# Nanobody design against a bacterial carrier domain

The target is a bacterial carrier domain-containing protein, and the sequence used here may be only one domain of it.

Target sequence: MEETTTTPGRSREQVENWLVNRIAEVAGLSQDAVDIQSPFVDYRLDSAVAVTVTAEFSRWLGRELPITAFWEYPTIQSLAGAVASDGGAAPSGI

Starting nanobody (VHH): QVQLQESGGGLVQAGGSLRLSCAASGNVSSTATMGWYRQAPGKERELVAGIMSPAMIVYADSVKGRFTISRDNAKNTVYLQMNSLKPEDTAVYYCAVVQVNRARGGRVEAYWGQGTQVTVSS

Predicted structure:
Amino acid sequence: MEETTTTPGRSREQVENWLVNRIAEVAGLSQDAVDIQSPFVDYRLDSAVAVTVTAEFSRWLGRELPITAFWEYPTIQSLAGAVASDGGAAPSGI
Amino acid sequence: QVQLQESGGGLVQAGGSLRLSCAASGNVSSTATMGWYRQAPGKERELVAGIMSPAMIVYADSVKGRFTISRDNAKNTVYLQMNSLKPEDTAVYYCAVVQVNRARGGRVEAYWGQGTQVTVSS
Repeated sequence: MEETTTTPGRSREQVENWLVNRIAEVAGLSQDAVDIQSPFVDYRLDSAVAVTVTAEFSRWLGRELPITAFWEYPTIQSLAGAVASDGGAAPSGI
Repeated sequence: QVQLQESGGGLVQAGGSLRLSCAASGNVSSTATMGWYRQAPGKERELVAGIMSPAMIVYADSVKGRFTISRDNAKNTVYLQMNSLKPEDTAVYYCAVVQVNRARGGRVEAYWGQGTQVTVSS
């Protein structure tokens, strides 16, 4: 069985949930306190934490992301939209 | 709306230094991130350096150790100190501001300056 046919990409919801959980953990917040529209700068993460989270996220996604992605997509919502398989998904057929 | 004014570009010999400045005015968010892109002829625009907070600064690999970004929050001004310049650094440098508009559902907004030419002669 081919890996590409049985390993679908991560949905926007899956990416958002992963990021909420991990950001809450490293920021010492409950998950309910994490707002997906808040800029990452509001969590006051230092660069060592940001590098670690980026590496973990890249492994979970199955592809390497540069830390500059957090600059270009500065919220959980925007980053999930940029990396999710359904964020720019092809239209459903007839 | 945000307006950006770059300054500090010019012609410099290889090994020299320049300092770019970018002043942002208008409705600049207190959580806006600021940075520098560059575009050399025939190439894609690339991020050079970005500053989200004093603890969260990013650099392109090609400029690490040579360029330093800093920010004066009171003036909404970002600086790029460029040392040990190489001919490969020749490009138009653009200031950028990225901010989140909470009133528009968390929409990410990007604003660009007009660009300033940096030319490094060998």

The site combines helical target residues, including V41, D42, S47, A50, I67, T68 and F70 to E72, with loop residues Q37 to P39, L45, D46 and Y73 to T75. Numbering runs sequentially along each chain and follows no antibody scheme.

However plausible they look, the structures and binding effects below are all computed, and none is measured. Every edit is in the nanobody. Each mutant is built on and compared with the template, meaning the best design up to that point.

## The CDR3 tip and neighbouring loops

The first mutant, G105S with G106F, is far inferior by the score. In the template, the backbone of G105 in CDR3 hydrogen-bonds to target Q37, while G106 only grazes target Q37 and Q77. The mutant yields no reliable model of the complex. Losing adjacent glycines may restrict the loop, but the two effects cannot be separated.

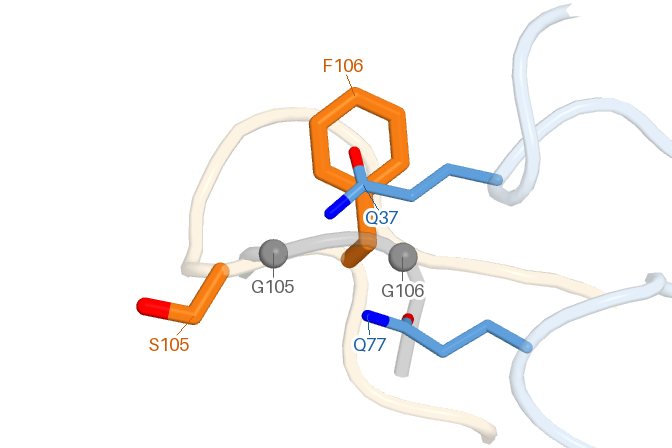
G105S and G106F laid onto the template's pose near target Q37 and Q77, with old side chains gray, new ones orange and target residues blue. These views use one predicted model apiece and draw its polar contacts as dashes; the text follows the consensus of the predictions, so the two can differ.

G50D with G105I is predicted to bind much more weakly. G50 in CDR2 sits at the edge of target W71, and G105 supplies the bond to target Q37. No trustworthy pose emerges. A carboxylate could be costly beside the indole ring, as could a branched side chain in the loop.

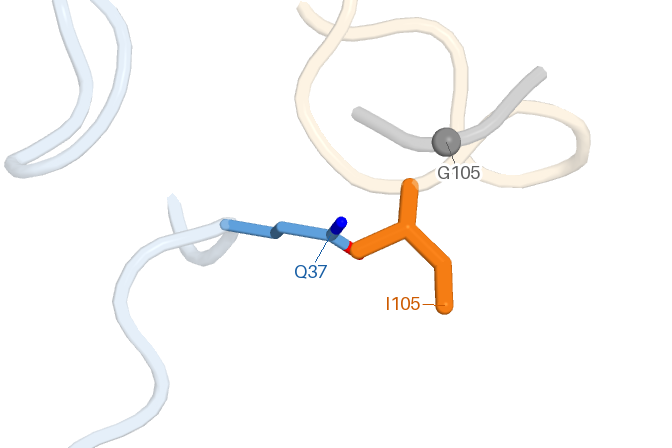
G105I laid onto the template's pose beside target Q37.

T33Y also falls far below the template by the score. T33 in CDR1 rests against target W71, and with tyrosine the complex cannot be placed with confidence. The likely reason is that a ring needs more room than the tryptophan leaves.

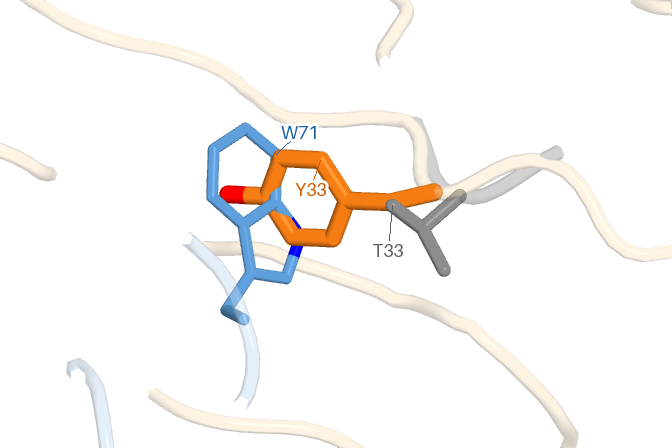
T33Y laid onto the template's pose beside target W71.

For T31L with G106P, predicted binding is much weaker. T31 in CDR1 lies against target P39 and V41, and G106 is at the fringe of the site. Leucine adds bulk and proline constrains the backbone, but with no dependable pose, neither can be singled out.

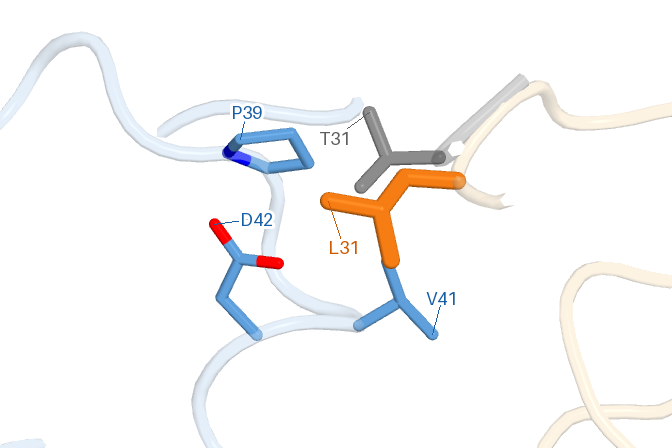
T31L laid onto the template's pose near target P39, V41 and D42.

Combining A55T and G106F gives a far inferior score. A55 in CDR2 only brushes target D46 and S47, and the mutant's placement is uncertain. Every mutant that replaces G106 has fared badly, which suggests that the loop needs glycine there, although each also carries another edit.

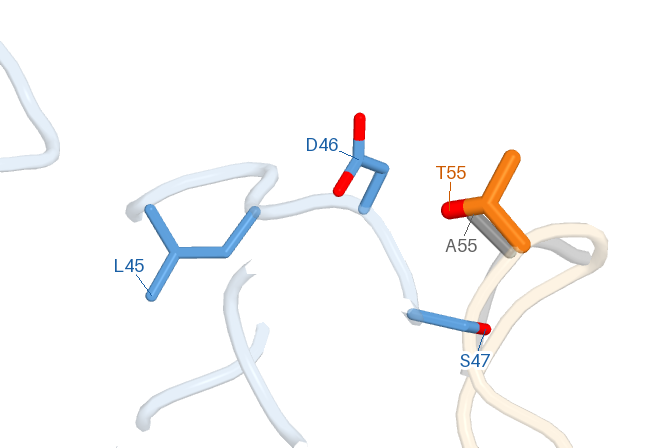
A55T with target L45, D46 and S47.

## Around target W71 and P74

V108I is predicted to bind far more weakly. V108 in CDR3 meets the ring of target P74, whereas the isoleucine mutant has no credible pose. So large an effect from one extra carbon may indicate a very close fit.

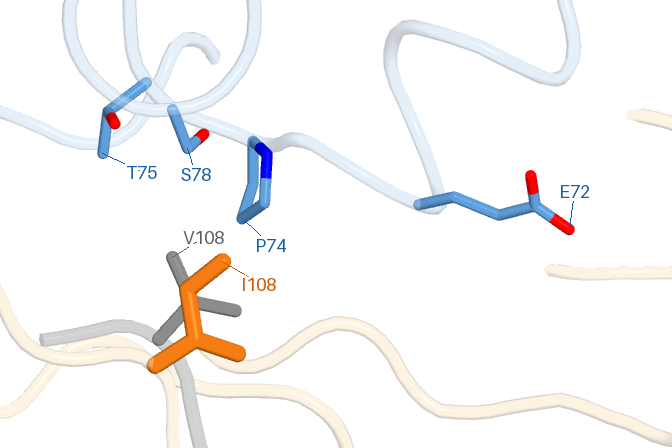
V108I laid onto the template's pose near target E72, P74, T75 and S78.

A96L is inferior by the score. A96, at the base of CDR3, makes no consistent contact with the target, yet leucine leaves the complex without a reliable model. The contacts do not explain this, and the effect may lie within the nanobody itself.

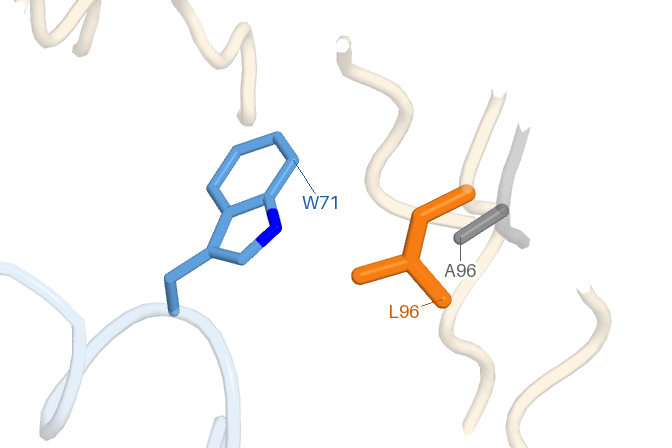
A96L with target W71.

T33S is predicted to bind more tightly and becomes the template. Serine lies against target W71 just as threonine does, but lacks its methyl group. Given the tyrosine result, the inference is that a smaller side chain lets the indole settle more comfortably.

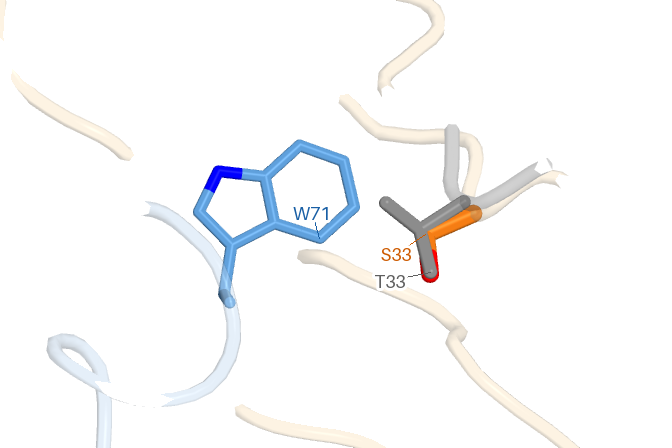
T33S beside target W71.

M52N with V98L is inferior by the score to this new template. In CDR2, M52 presses on target W71, whereas the shorter, polar asparagine only skims target V41, F70 and W71. In CDR3, V98 contacts target W71 and P74, while leucine keeps W71 and trades P74 for E72. Nanobody V58 gains contact with W71, but framework Y37 loses its hydrogen bond to it. Poorer nonpolar packing is a plausible cause, and either edit could contribute.

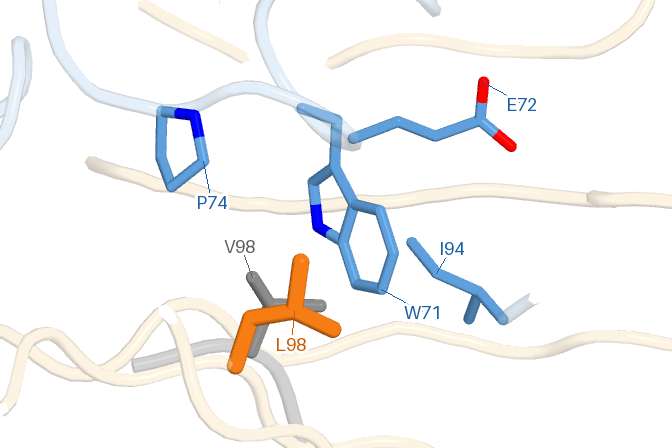
V98L with target W71, E72, P74 and I94.

With S33Y and S53T together, predicted binding drops sharply. S33 sits against target W71, and S53 in CDR2 just reaches target V41. No convincing pose remains. Tyrosine at 33 has already done this alone, so the mutant says little about T53.

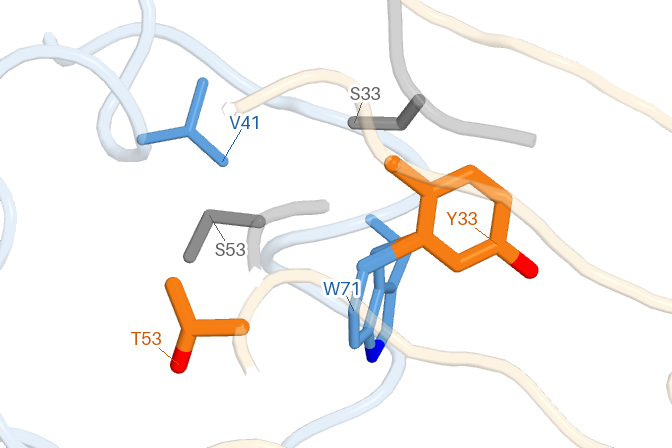
S33Y and S53T with target V41 and W71.

## The target's Q37 to D42 stretch and the CDR3 flank

T31S leaves the score about level. In this template T31 contacts target V41, while serine instead touches target P39 and hydrogen-bonds to target D42. Nanobody A110 also loses its contact with target I94. The gains and losses appear to cancel, and T31 stays.

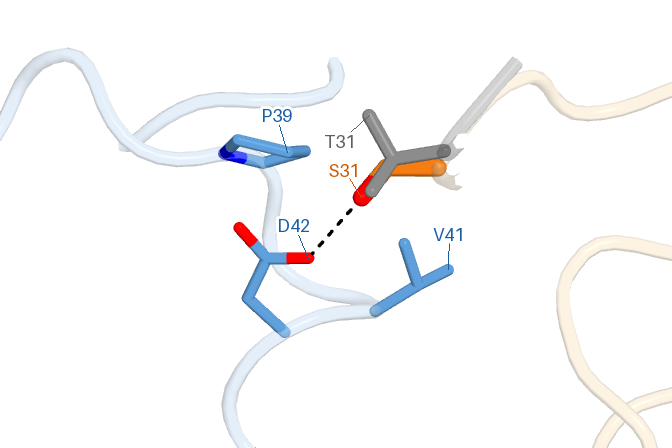
T31S with target P39, V41 and D42.

G105E makes little difference to predicted binding and is not carried forward. Glutamate keeps the hydrogen bond to target Q37, which comes from the main chain and needs no particular side chain. Glycine is therefore dispensable at 105 in this template, which points some suspicion at the earlier partner edits, G106F and G50D, without clearing serine or isoleucine.

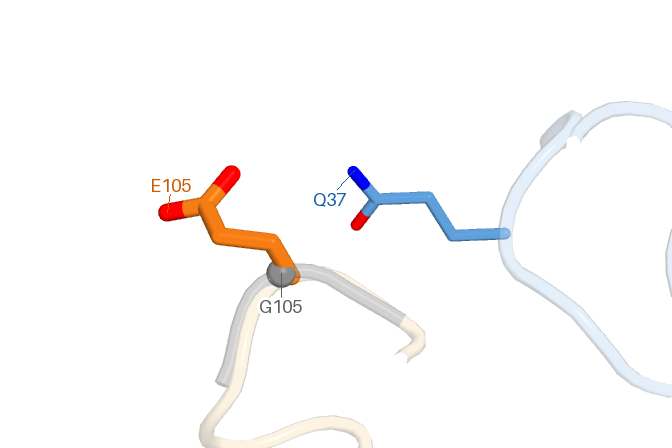
G105E beside target Q37.

The mutant carrying V100P and R102S is far inferior by the score. V100 in CDR3 lies against target P39 and T75. R102, which forms a salt bridge with target D35 in the starting design, only grazes target S38 in this template. The mutant cannot be positioned reliably. Proline may distort the loop, and losing a positive charge near an acidic surface may also matter.

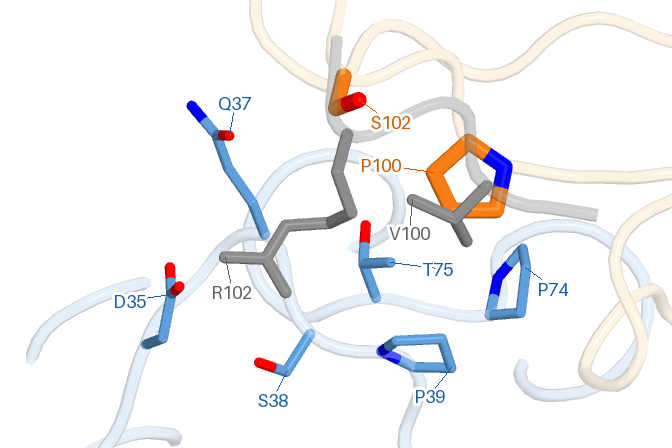
V100P and R102S with target D35, Q37, S38, P39, P74 and T75.

A110R is superior by the score and becomes the template. A110 in CDR3 touches target I94, the last residue of the sequence, whereas arginine hydrogen-bonds to the backbone of target E72. Contacts from nanobody V58 to target I67 and from nanobody W112 to target I94 are lost. A long hydrogen-bond donor reaching the centre of the site seems to outweigh them. Its charge may suit the nearby glutamate, though no salt bridge is seen.

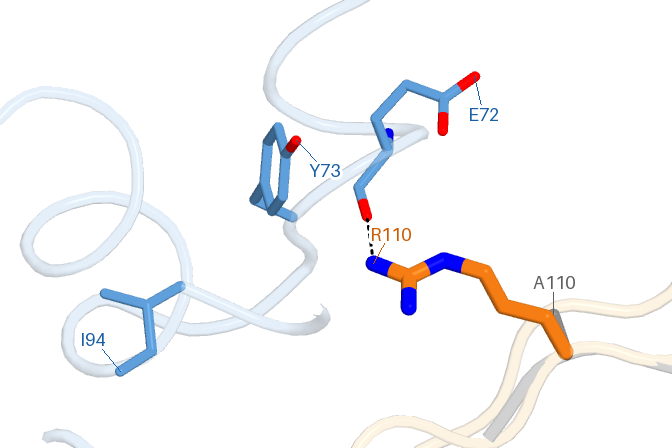
A110R with target E72, Y73 and I94.

Predicted binding is essentially unchanged with G105R, so glycine stays. The backbone bond to target Q37 persists, and the backbone of nanobody A55 picks up a hydrogen bond to target S47. Since opposite charges are equally tolerated, the side chain at 105 probably contributes little.

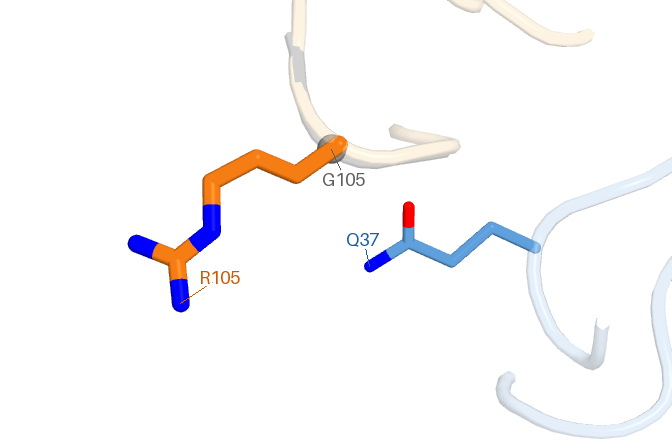
G105R beside target Q37.

## CDR2 and the surface around target S47

Together, M56F and V58I are predicted to bind more tightly, and both enter the template. M56 touches only target A50, while phenylalanine spreads across target L45, D46, S47, A50 and F70. V58 contacts target T68, and isoleucine adds target I67. The backbones of nanobody A55 and I57 also gain hydrogen bonds to target S47. The larger nonpolar side chains appear to fill this surface and seat CDR2 more closely, though neither edit is tested alone.

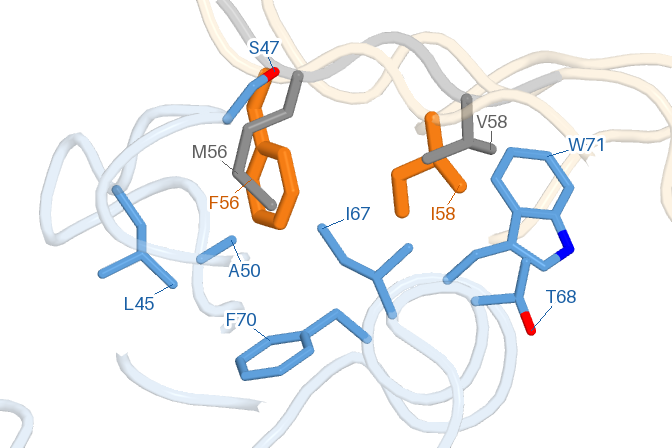
M56F and V58I with target L45, S47, A50, I67, T68, F70 and W71.

A55R is on a par with the template by the score and is not kept. Like alanine, arginine lies against target D46 and uses its backbone to hydrogen-bond with target S47. It forms no salt bridge to D46, so the added charge seems to go unused.

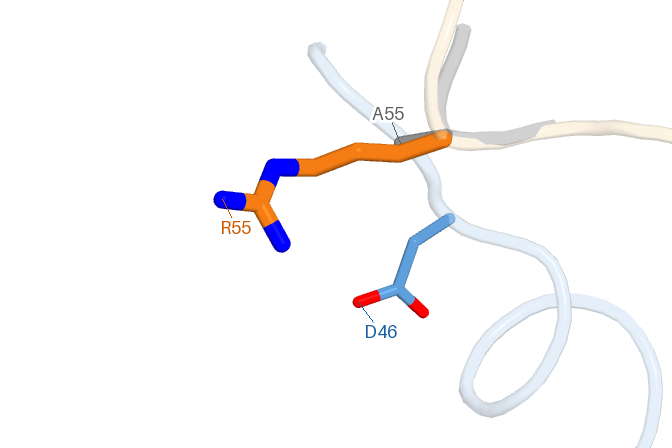
A55R beside target D46.

## The complete interface

The best design overall carries T33S, M56F, V58I and A110R. It is far superior to the starting nanobody by the score, and its interface is modelled with confidence.

Final sequence: QVQLQESGGGLVQAGGSLRLSCAASGNVSSTASMGWYRQAPGKERELVAGIMSPAFIIYADSVKGRFTISRDNAKNTVYLQMNSLKPEDTAVYYCAVVQVNRARGGRVERYWGQGTQVTVSS

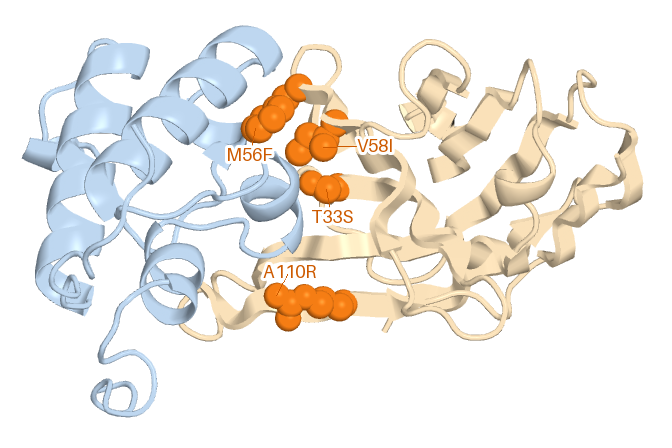
The whole final complex, with the target pale blue, the nanobody pale orange and side chains that differ from the start as orange spheres.

## What the predictions favor

Target W71 is the hub, surrounded by nanobody S33, Y37, L47, M52 and V98, with Y37 hydrogen-bonding to both W71 and target E72. The predictions favor a small residue at 33 and keeping the nonpolar M52 and V98. Valines at 98, 100 and 108 cover target P74, and at 108 even isoleucine is disfavored.

Extra bulk is favored in CDR2, where aromatic F56 and aliphatic I58 together cover the surface formed by target L45 to S47, A50, I67, T68 and F70. Arginine suits position 110, where it reaches the backbone of target E72, and nanobody R102 pairs with target D42 in the final model. Nanobody positions 55 and 105 hydrogen-bond through their backbones and gain nothing from the charged side chains tried, while 31 accepts threonine or serine.

The clearest edits to avoid are tyrosine at 33, leucine at 96 and isoleucine at 108. Replacing G106, an acid at 50, leucine at 31 and V100P with R102S also look unfavorable, although that evidence comes only from paired edits.